Point mutations in a minibinder against an HTH cro/C1-type domain-containing protein

Target, an HTH cro/C1-type domain-containing protein from Alphaproteobacteria: MDIRGLFGANVRRLRRAAGLSQEALAEQMGVDRAYISWIETGRQNVTLLSLWHASQALGVRPAALLDESHAIATEAAPADGKS

Starting binder: SSPPAQFAQKLVDIFAETPSPEDRELGAAMREALERALRSPDPAEGRRIREEIRRAGPEILAGVPEEIRRFALSVLEVFVRQLARINEELVRAQ

This is the structural model for those sequences.
């Protein structure tokens, strides 16, 4: 299990469900968009801090960010970059 | 090691790597629970291990602000689910 990929897939899913672009989420979290892109592509280490910040920004419980039912095996195509 | 064991270990590391002494103490308890779970193919022992760590979490975090404690305990529940999956795998492998 790649926890980084799981976290990234859930962040992308929940961000899109909230109608937020990567830029909008980054603004809410006080980070740059590159950080959101790193999360969503599974390149960011998962820490209690990163889970907390994402949960606050997306208005979800940490279990949703670690939900295995939406795991993407190896290749999550990045969002097309529109919005 | 198996996928749930790998996931459980990363959750242990998440708590162990924090500067908070309460989170580190919980991480140590989670590490011990994981080690026991990996050698306990008995369903009743698996349930006892999960019950023990569920009880320990709130006690260890009793002095932590409620928002932080509630968040940490919800991450602990993800860990407990991995312990259940480990037990299922070990029971099935007998």
């Amino acid at each position: 299990m790649d926890i980084r990929g799981l976290f990234g897939a859930n962040v992308r899913r929940l961000r899109r469900a909230a109608g937020l672009s990567q830029e909008a989420l980054a603004e809410q979290m006080g980070v740059d968009r590159a950080y959101i892109s790193w999360i969503e592509t599974g390149r960011q280490n998962v820490t209690l801090l990163s889970l907390w910040h994402a949960s606050q920004a997306l208005g979800v419980r940490p279990a949703a960010l670690l939900d295995e039912s939406h795991a993407i095996a190896t290749e999550a195509a990045p969002a097309d970059g529109k919005s | 090691s198996s996928p749930p064991a790998q996931f459980a270990q990363k959750l242990v590391d998440i708590f162990a790597e924090t500067p908070s002494p309460e989170d580190r103490e919980l991480g140590a308890a989670m590490r011990e629970a994981l080690e026991r779970a990996l050698r306990s193919p008995d369903p009743a022992e698996g349930r006892r291990i999960r019950e023990e760590i569920r009880r320990a979490g709130p006690e260890i975090l009793a002095g932590v602000p409620e928002e932080i404690r509630r968040f940490a305990l919800s991450v602990l529940e993800v860990f407990v689910r991995q312990l259940a999956r480990i037990n299922e795998e070990l029971v099935r492998a007998q």

All structures and binding effects described here are computational predictions, not experimental observations.

Step 1. With tryptophan in place of Phe15, in helix 1, the binder scores below the starting design, which remains the incumbent. Phe15 rests against the target's Leu48, whereas the variant cannot be placed reliably on the target. The larger indole ring may not fit the space that a phenyl ring occupies.

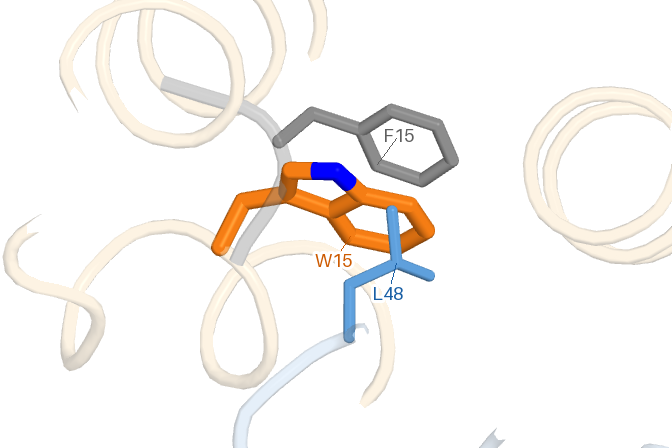
Tryptophan (orange) in place of binder Phe15 (gray), with target Leu48 in blue. In every panel, a dashed line is a polar contact in that particular model; a bond that most other predictions lack is treated as absent in the text.

Step 2. Aspartate in place of Ser74, in helix 4, improves the modelled interface greatly, and this variant becomes the incumbent. Serine lies against the target's Pro62. Aspartate keeps that contact and adds a salt bridge to Arg61, in the adjoining target loop. Pairing opposite charges without giving up existing packing is the likely source of the gain.

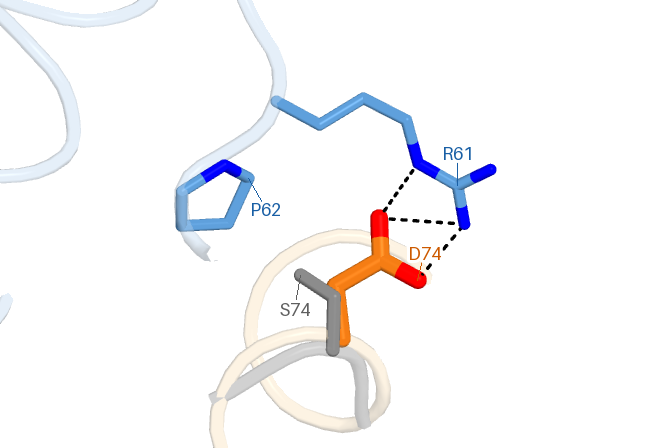
Aspartate in place of binder Ser74, with target Arg61 and Pro62.

Step 3. Tyrosine in place of Ile14, in helix 1, scores far below the incumbent. Isoleucine meets the target's Val46 and Leu48, a match between aliphatic side chains. With tyrosine, no dependable binding arrangement emerges, which suggests that a long aromatic side chain with a polar tip is too much for this patch.

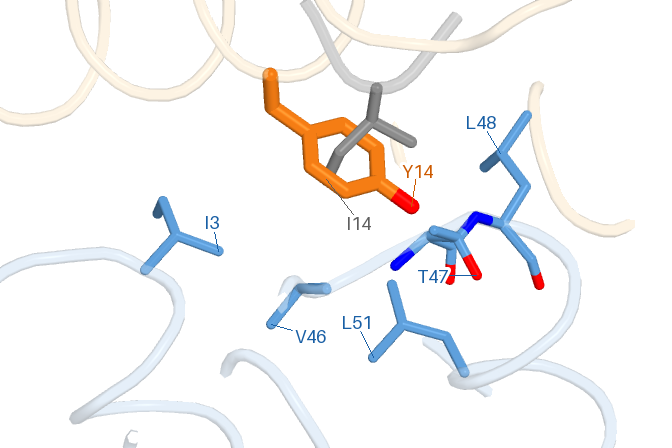
Tyrosine in place of binder Ile14, with target Val46, Thr47 and Leu48 among the residues shown.

Step 4. With glutamate in place of Arg85, in helix 4, the modelled interface deteriorates, and arginine is retained. Arg85 forms a salt bridge with Glu68, a loop residue of the target. The mutation puts a negative charge beside that same carboxylate, presumably turning an attraction into a repulsion.

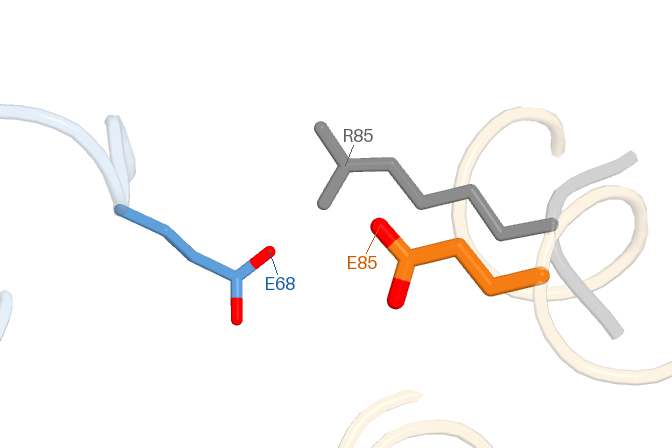
Glutamate in place of binder Arg85, with target Glu68.

Step 5. Glutamate in place of Gln82, in helix 4, scores below the incumbent. Glutamine only grazes the target's Glu68, but glutamate brings a like charge close to it, and the binder's Phe7 also loses contact with target Leu66. Since glutamine and glutamate are nearly the same size, charge is the more plausible cause.

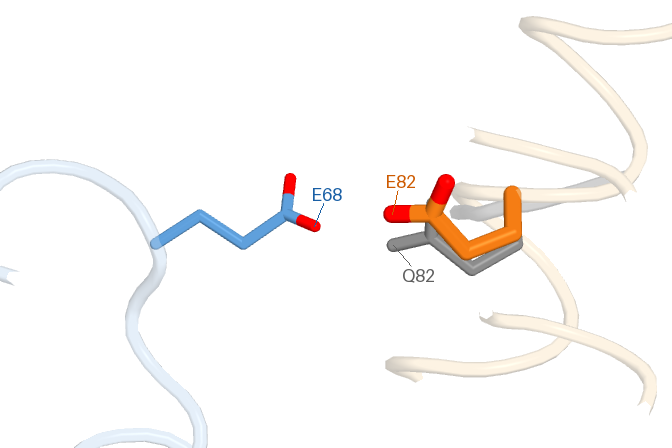
Glutamate in place of binder Gln82, with target Glu68.

Step 6. The variant with lysine in place of Ala72, in helix 4, scores far above the incumbent and replaces it, carrying Asp74 forward. Alanine has no consistent contact with the target, and lysine merely brushes the target's Leu48. So marginal a contact does not explain a gain of this size.

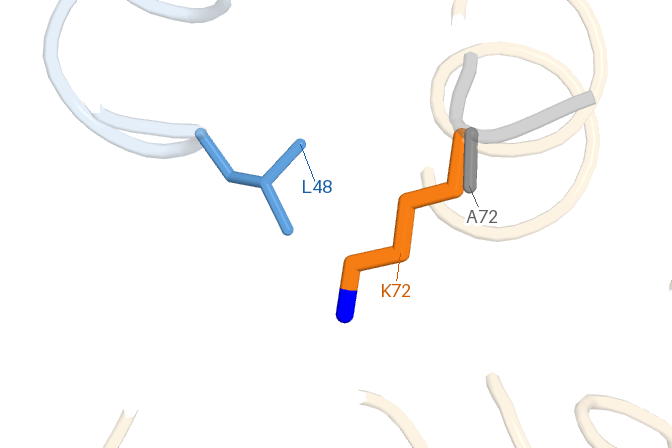
Lysine in place of binder Ala72, with target Leu48.

Step 7. Leucine in place of Phe71, in helix 4, makes the modelled interface deteriorate sharply and is not kept. The phenyl ring spans the target's Leu48, Leu51, Trp52 and Pro62, while the leucine variant's position on the target is uncertain. Leucine is also hydrophobic, but probably lacks the reach and flat face needed to engage these residues together.

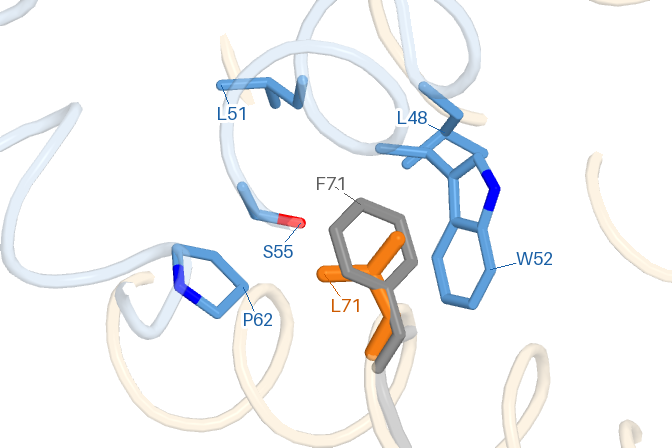
Leucine in place of binder Phe71, overlaid on the earlier design's pose, with target Leu48, Leu51, Trp52, Ser55 and Pro62.

Step 8. Leucine in place of the binder's Ile68, in helix 4, scores about level with the incumbent, which stands. Both isomers make only glancing contact with the target's Trp52, so moving the branch point appears to matter little at this loosely engaged position.

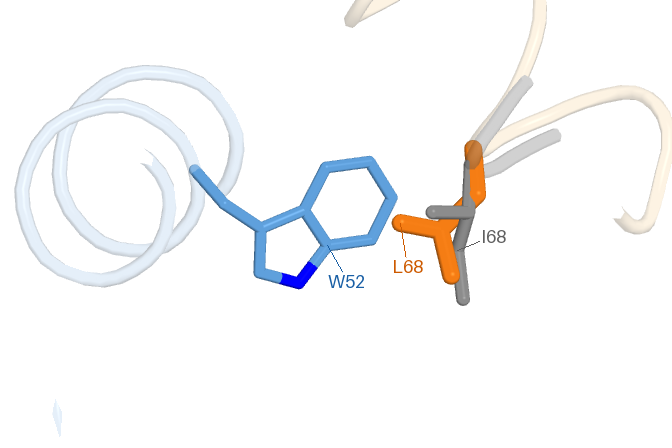
Leucine in place of binder Ile68, with target Trp52.

Step 9. With isoleucine in place of Glu67, in helix 4, the design scores far below the incumbent. Glutamate lies against the target's Trp52, and the variant yields no trustworthy model of the complex to compare. A hydrophobic residue might seem suited to a tryptophan neighbour, but isoleucine branches at its beta carbon, and bulk so near the backbone may be hard to accommodate here.

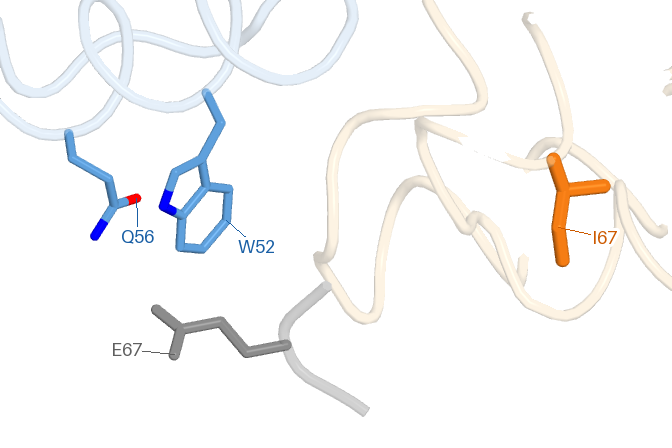
Isoleucine in place of binder Glu67, overlaid on the earlier design's pose, with target Trp52 and Gln56.

Step 10. Tyrosine in place of the binder's Ile68 leaves the modelled interface about as good as before, and isoleucine stays. The aromatic ring settles against the target's Trp52, which isoleucine only skims. Fuller contact therefore does not necessarily bring stronger predicted binding.

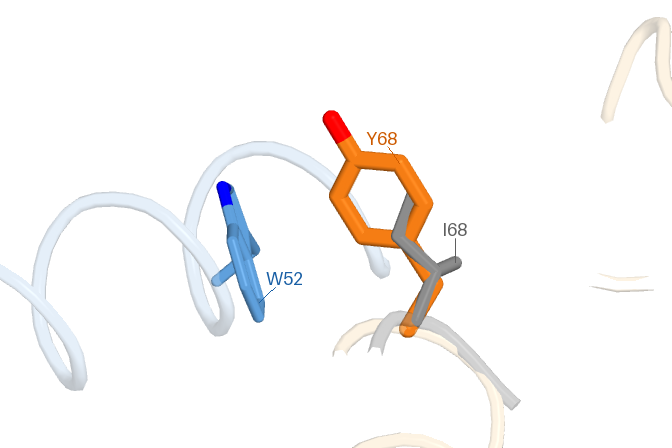
Tyrosine in place of binder Ile68, with target Trp52.

Step 11. Alanine in place of the binder's Glu67 scores on a par with the incumbent and is not adopted. Most of the contact with the target's Trp52 disappears, so neither that packing nor the negative charge seems essential. The penalty in step 9 thus more likely comes from introducing isoleucine than from removing glutamate.

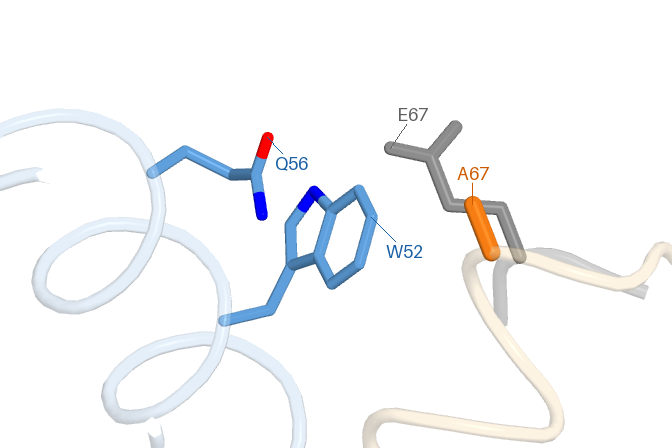
Alanine in place of binder Glu67, with target Trp52 and Gln56.

Step 12. With phenylalanine in place of Leu11, in helix 1, the modelled interface deteriorates markedly, and leucine is retained. Leucine scarcely reaches the target's Ile3 and Leu66, whereas phenylalanine sits against both. The added contacts do not account for the loss, though the ring might disturb how helix 1 is seated.

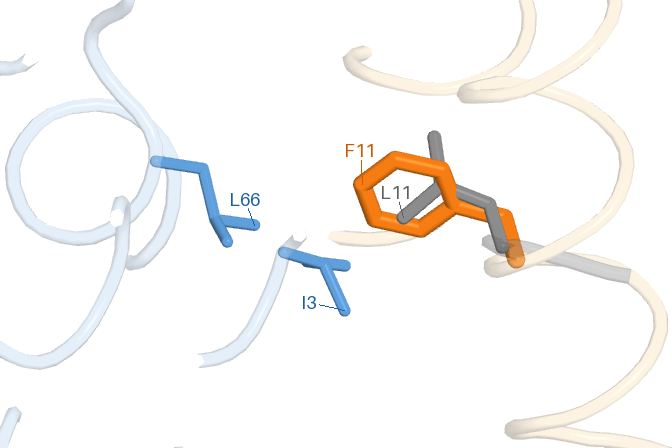
Phenylalanine in place of binder Leu11, with target Ile3 and Leu66.

Step 13. Tyrosine in place of Val78, in helix 4, scores far below the incumbent. Valine nestles against the target's Ala63 and Leu66. Tyrosine keeps Leu66, loses Ala63 and extends to target Glu68, forming a hydrogen bond. Elsewhere, binder Phe7, Leu11 and Ile14 gain contacts with target Asp2, Ile3 and Thr47, respectively. These changes suggest that the large ring shifts the binder away from the fit that compact valine allows.

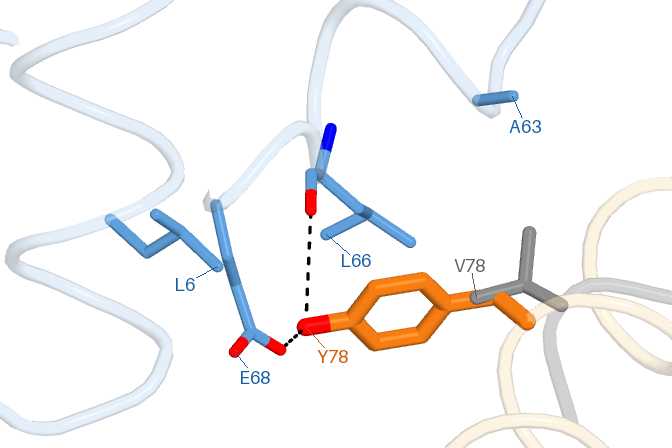
Tyrosine in place of binder Val78, with target Leu6, Ala63, Leu66 and Glu68.

Step 14. A binder with valine in place of Asp23, in helix 2, scores below the incumbent. Aspartate rests on the target's Leu48, which valine hardly reaches, while binder Ile14 and Val75 gain contacts with target Thr47 and Leu48, respectively. The contacts give no clear explanation, but a beta-branched side chain may sit poorly at this point in the helix.

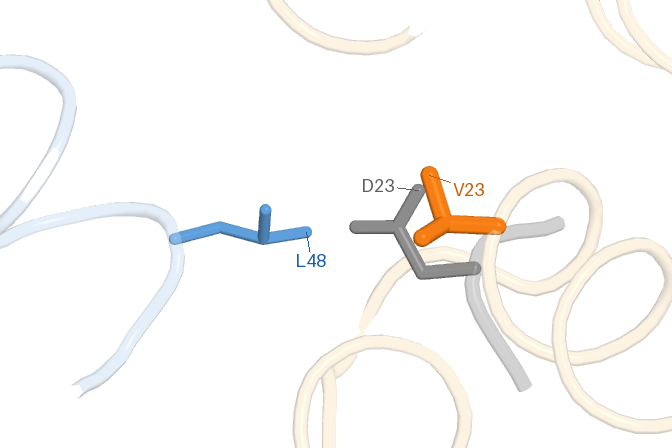
Valine in place of binder Asp23, with target Leu48.

Step 15. With isoleucine in place of Val75, in helix 4, the modelled interface improves, and the mutation joins Asp74 and Lys72 in the incumbent. Both side chains lean on the target's Pro62. With the partner unchanged, the extra carbon plausibly fills the hydrophobic space more completely while preserving the branched shape.

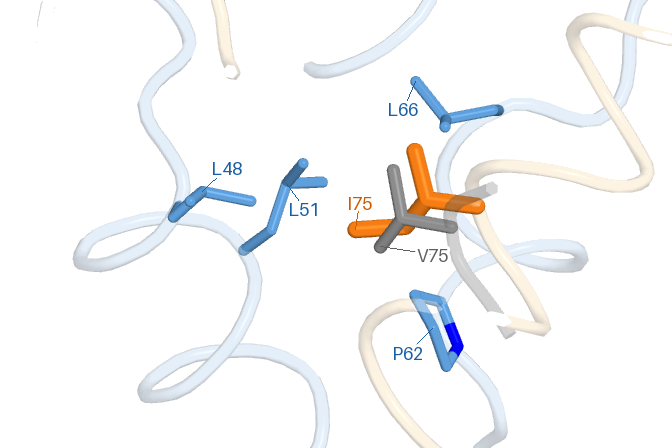
Isoleucine in place of binder Val75, with target Leu48, Leu51, Pro62 and Leu66.

Step 16. Tryptophan in place of Phe7, in helix 1, scores below the incumbent. Phenylalanine contacts the target's Met1, Ile3, Leu6 and Glu68. Tryptophan loses Met1, keeps the others and adds a hydrogen bond to Glu68. The new bond apparently does not make up for a poorer fit against the target's N-terminus.

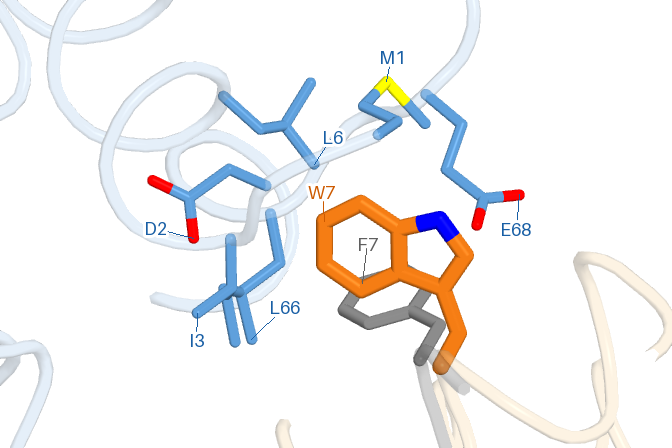
Tryptophan in place of binder Phe7, with target Met1, Ile3, Leu6 and Glu68 among the residues shown.

Step 17. Valine in place of the binder's Ile14 scores roughly even with the incumbent, so isoleucine remains. The shorter side chain still meets the target's Val46 and Leu48. Taken with step 3, this implies that the position accepts a slightly smaller aliphatic residue far more readily than a large aromatic one.

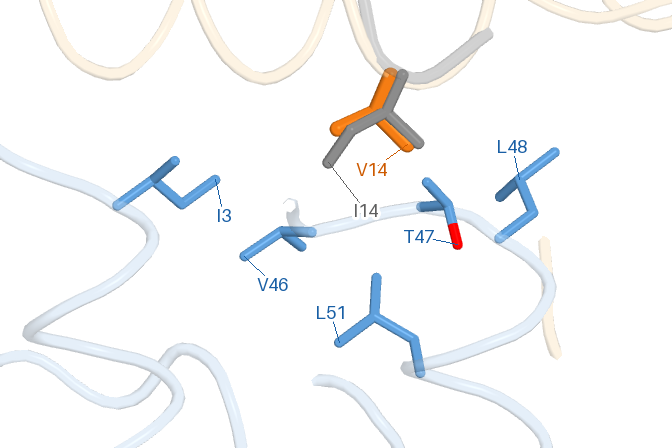
Valine in place of binder Ile14, with target Val46, Thr47 and Leu48 among the residues shown.

Step 18. With alanine in place of the binder's Asp23, the modelled interface holds about steady, and the incumbent is kept. Contact with the target's Leu48 dwindles at this position, but binder Thr18 and Phe71 now meet Leu48, and binder Ile14 reaches target Thr47. Aspartate thus appears dispensable, pointing to valine itself as the difficulty in step 14.

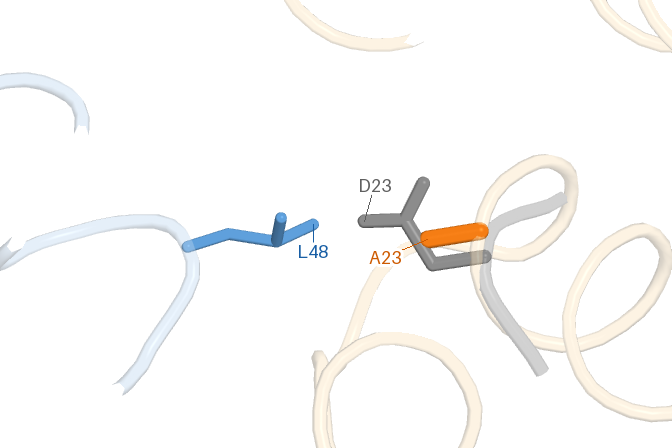
Alanine in place of binder Asp23, with target Leu48.

The best design of the series has lysine in place of Ala72, aspartate in place of Ser74 and isoleucine in place of Val75. It scores far above the starting binder, and its interface is predicted with confidence.

Final binder: SSPPAQFAQKLVDIFAETPSPEDRELGAAMREALERALRSPDPAEGRRIREEIRRAGPEILAGVPEEIRRFKLDILEVFVRQLARINEELVRAQ

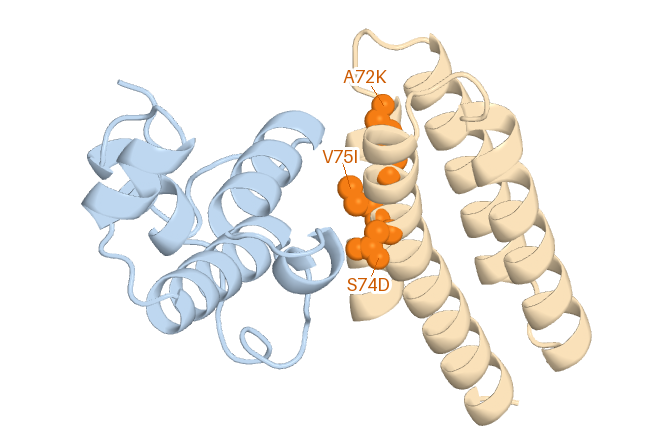
The final complex, with the target in pale blue, the binder in pale orange and the side chains that differ from the start as orange spheres.

Against this target, the predictions favor closely sized hydrophobic side chains on binder helices 1 and 4. In helix 1, Phe7 covers the target's N-terminal region, isoleucine or valine at position 14 meets target Val46 and Leu48, and Phe15 also rests on Leu48. In helix 4, Phe71 spans target Leu51, Trp52 and Pro62, isoleucine is preferred to valine at position 75 beside Pro62, and compact Val78 fits against target Ala63 and Leu66.

The predictions also favor complementary charges around this packing: binder Asp74 opposite target Arg61, and binder Arg85, with neutral Gln82, opposite target Glu68. Lysine is strongly preferred to alanine at binder position 72, for reasons the contacts leave open. There is some latitude at binder position 68, which accepts leucine or tyrosine, and at positions 23 and 67, which accept alanine.

The binder changes that the predictions disfavor are acidic residues at positions 82 and 85, larger aromatic side chains at 7, 11, 14, 15 and 78, leucine instead of the ring at 71, and beta-branched hydrophobic residues at 23 and 67. Several disfavored mutations add contacts or hydrogen bonds, so matching shape and charge appears to be a better guide than enlarging the area of contact.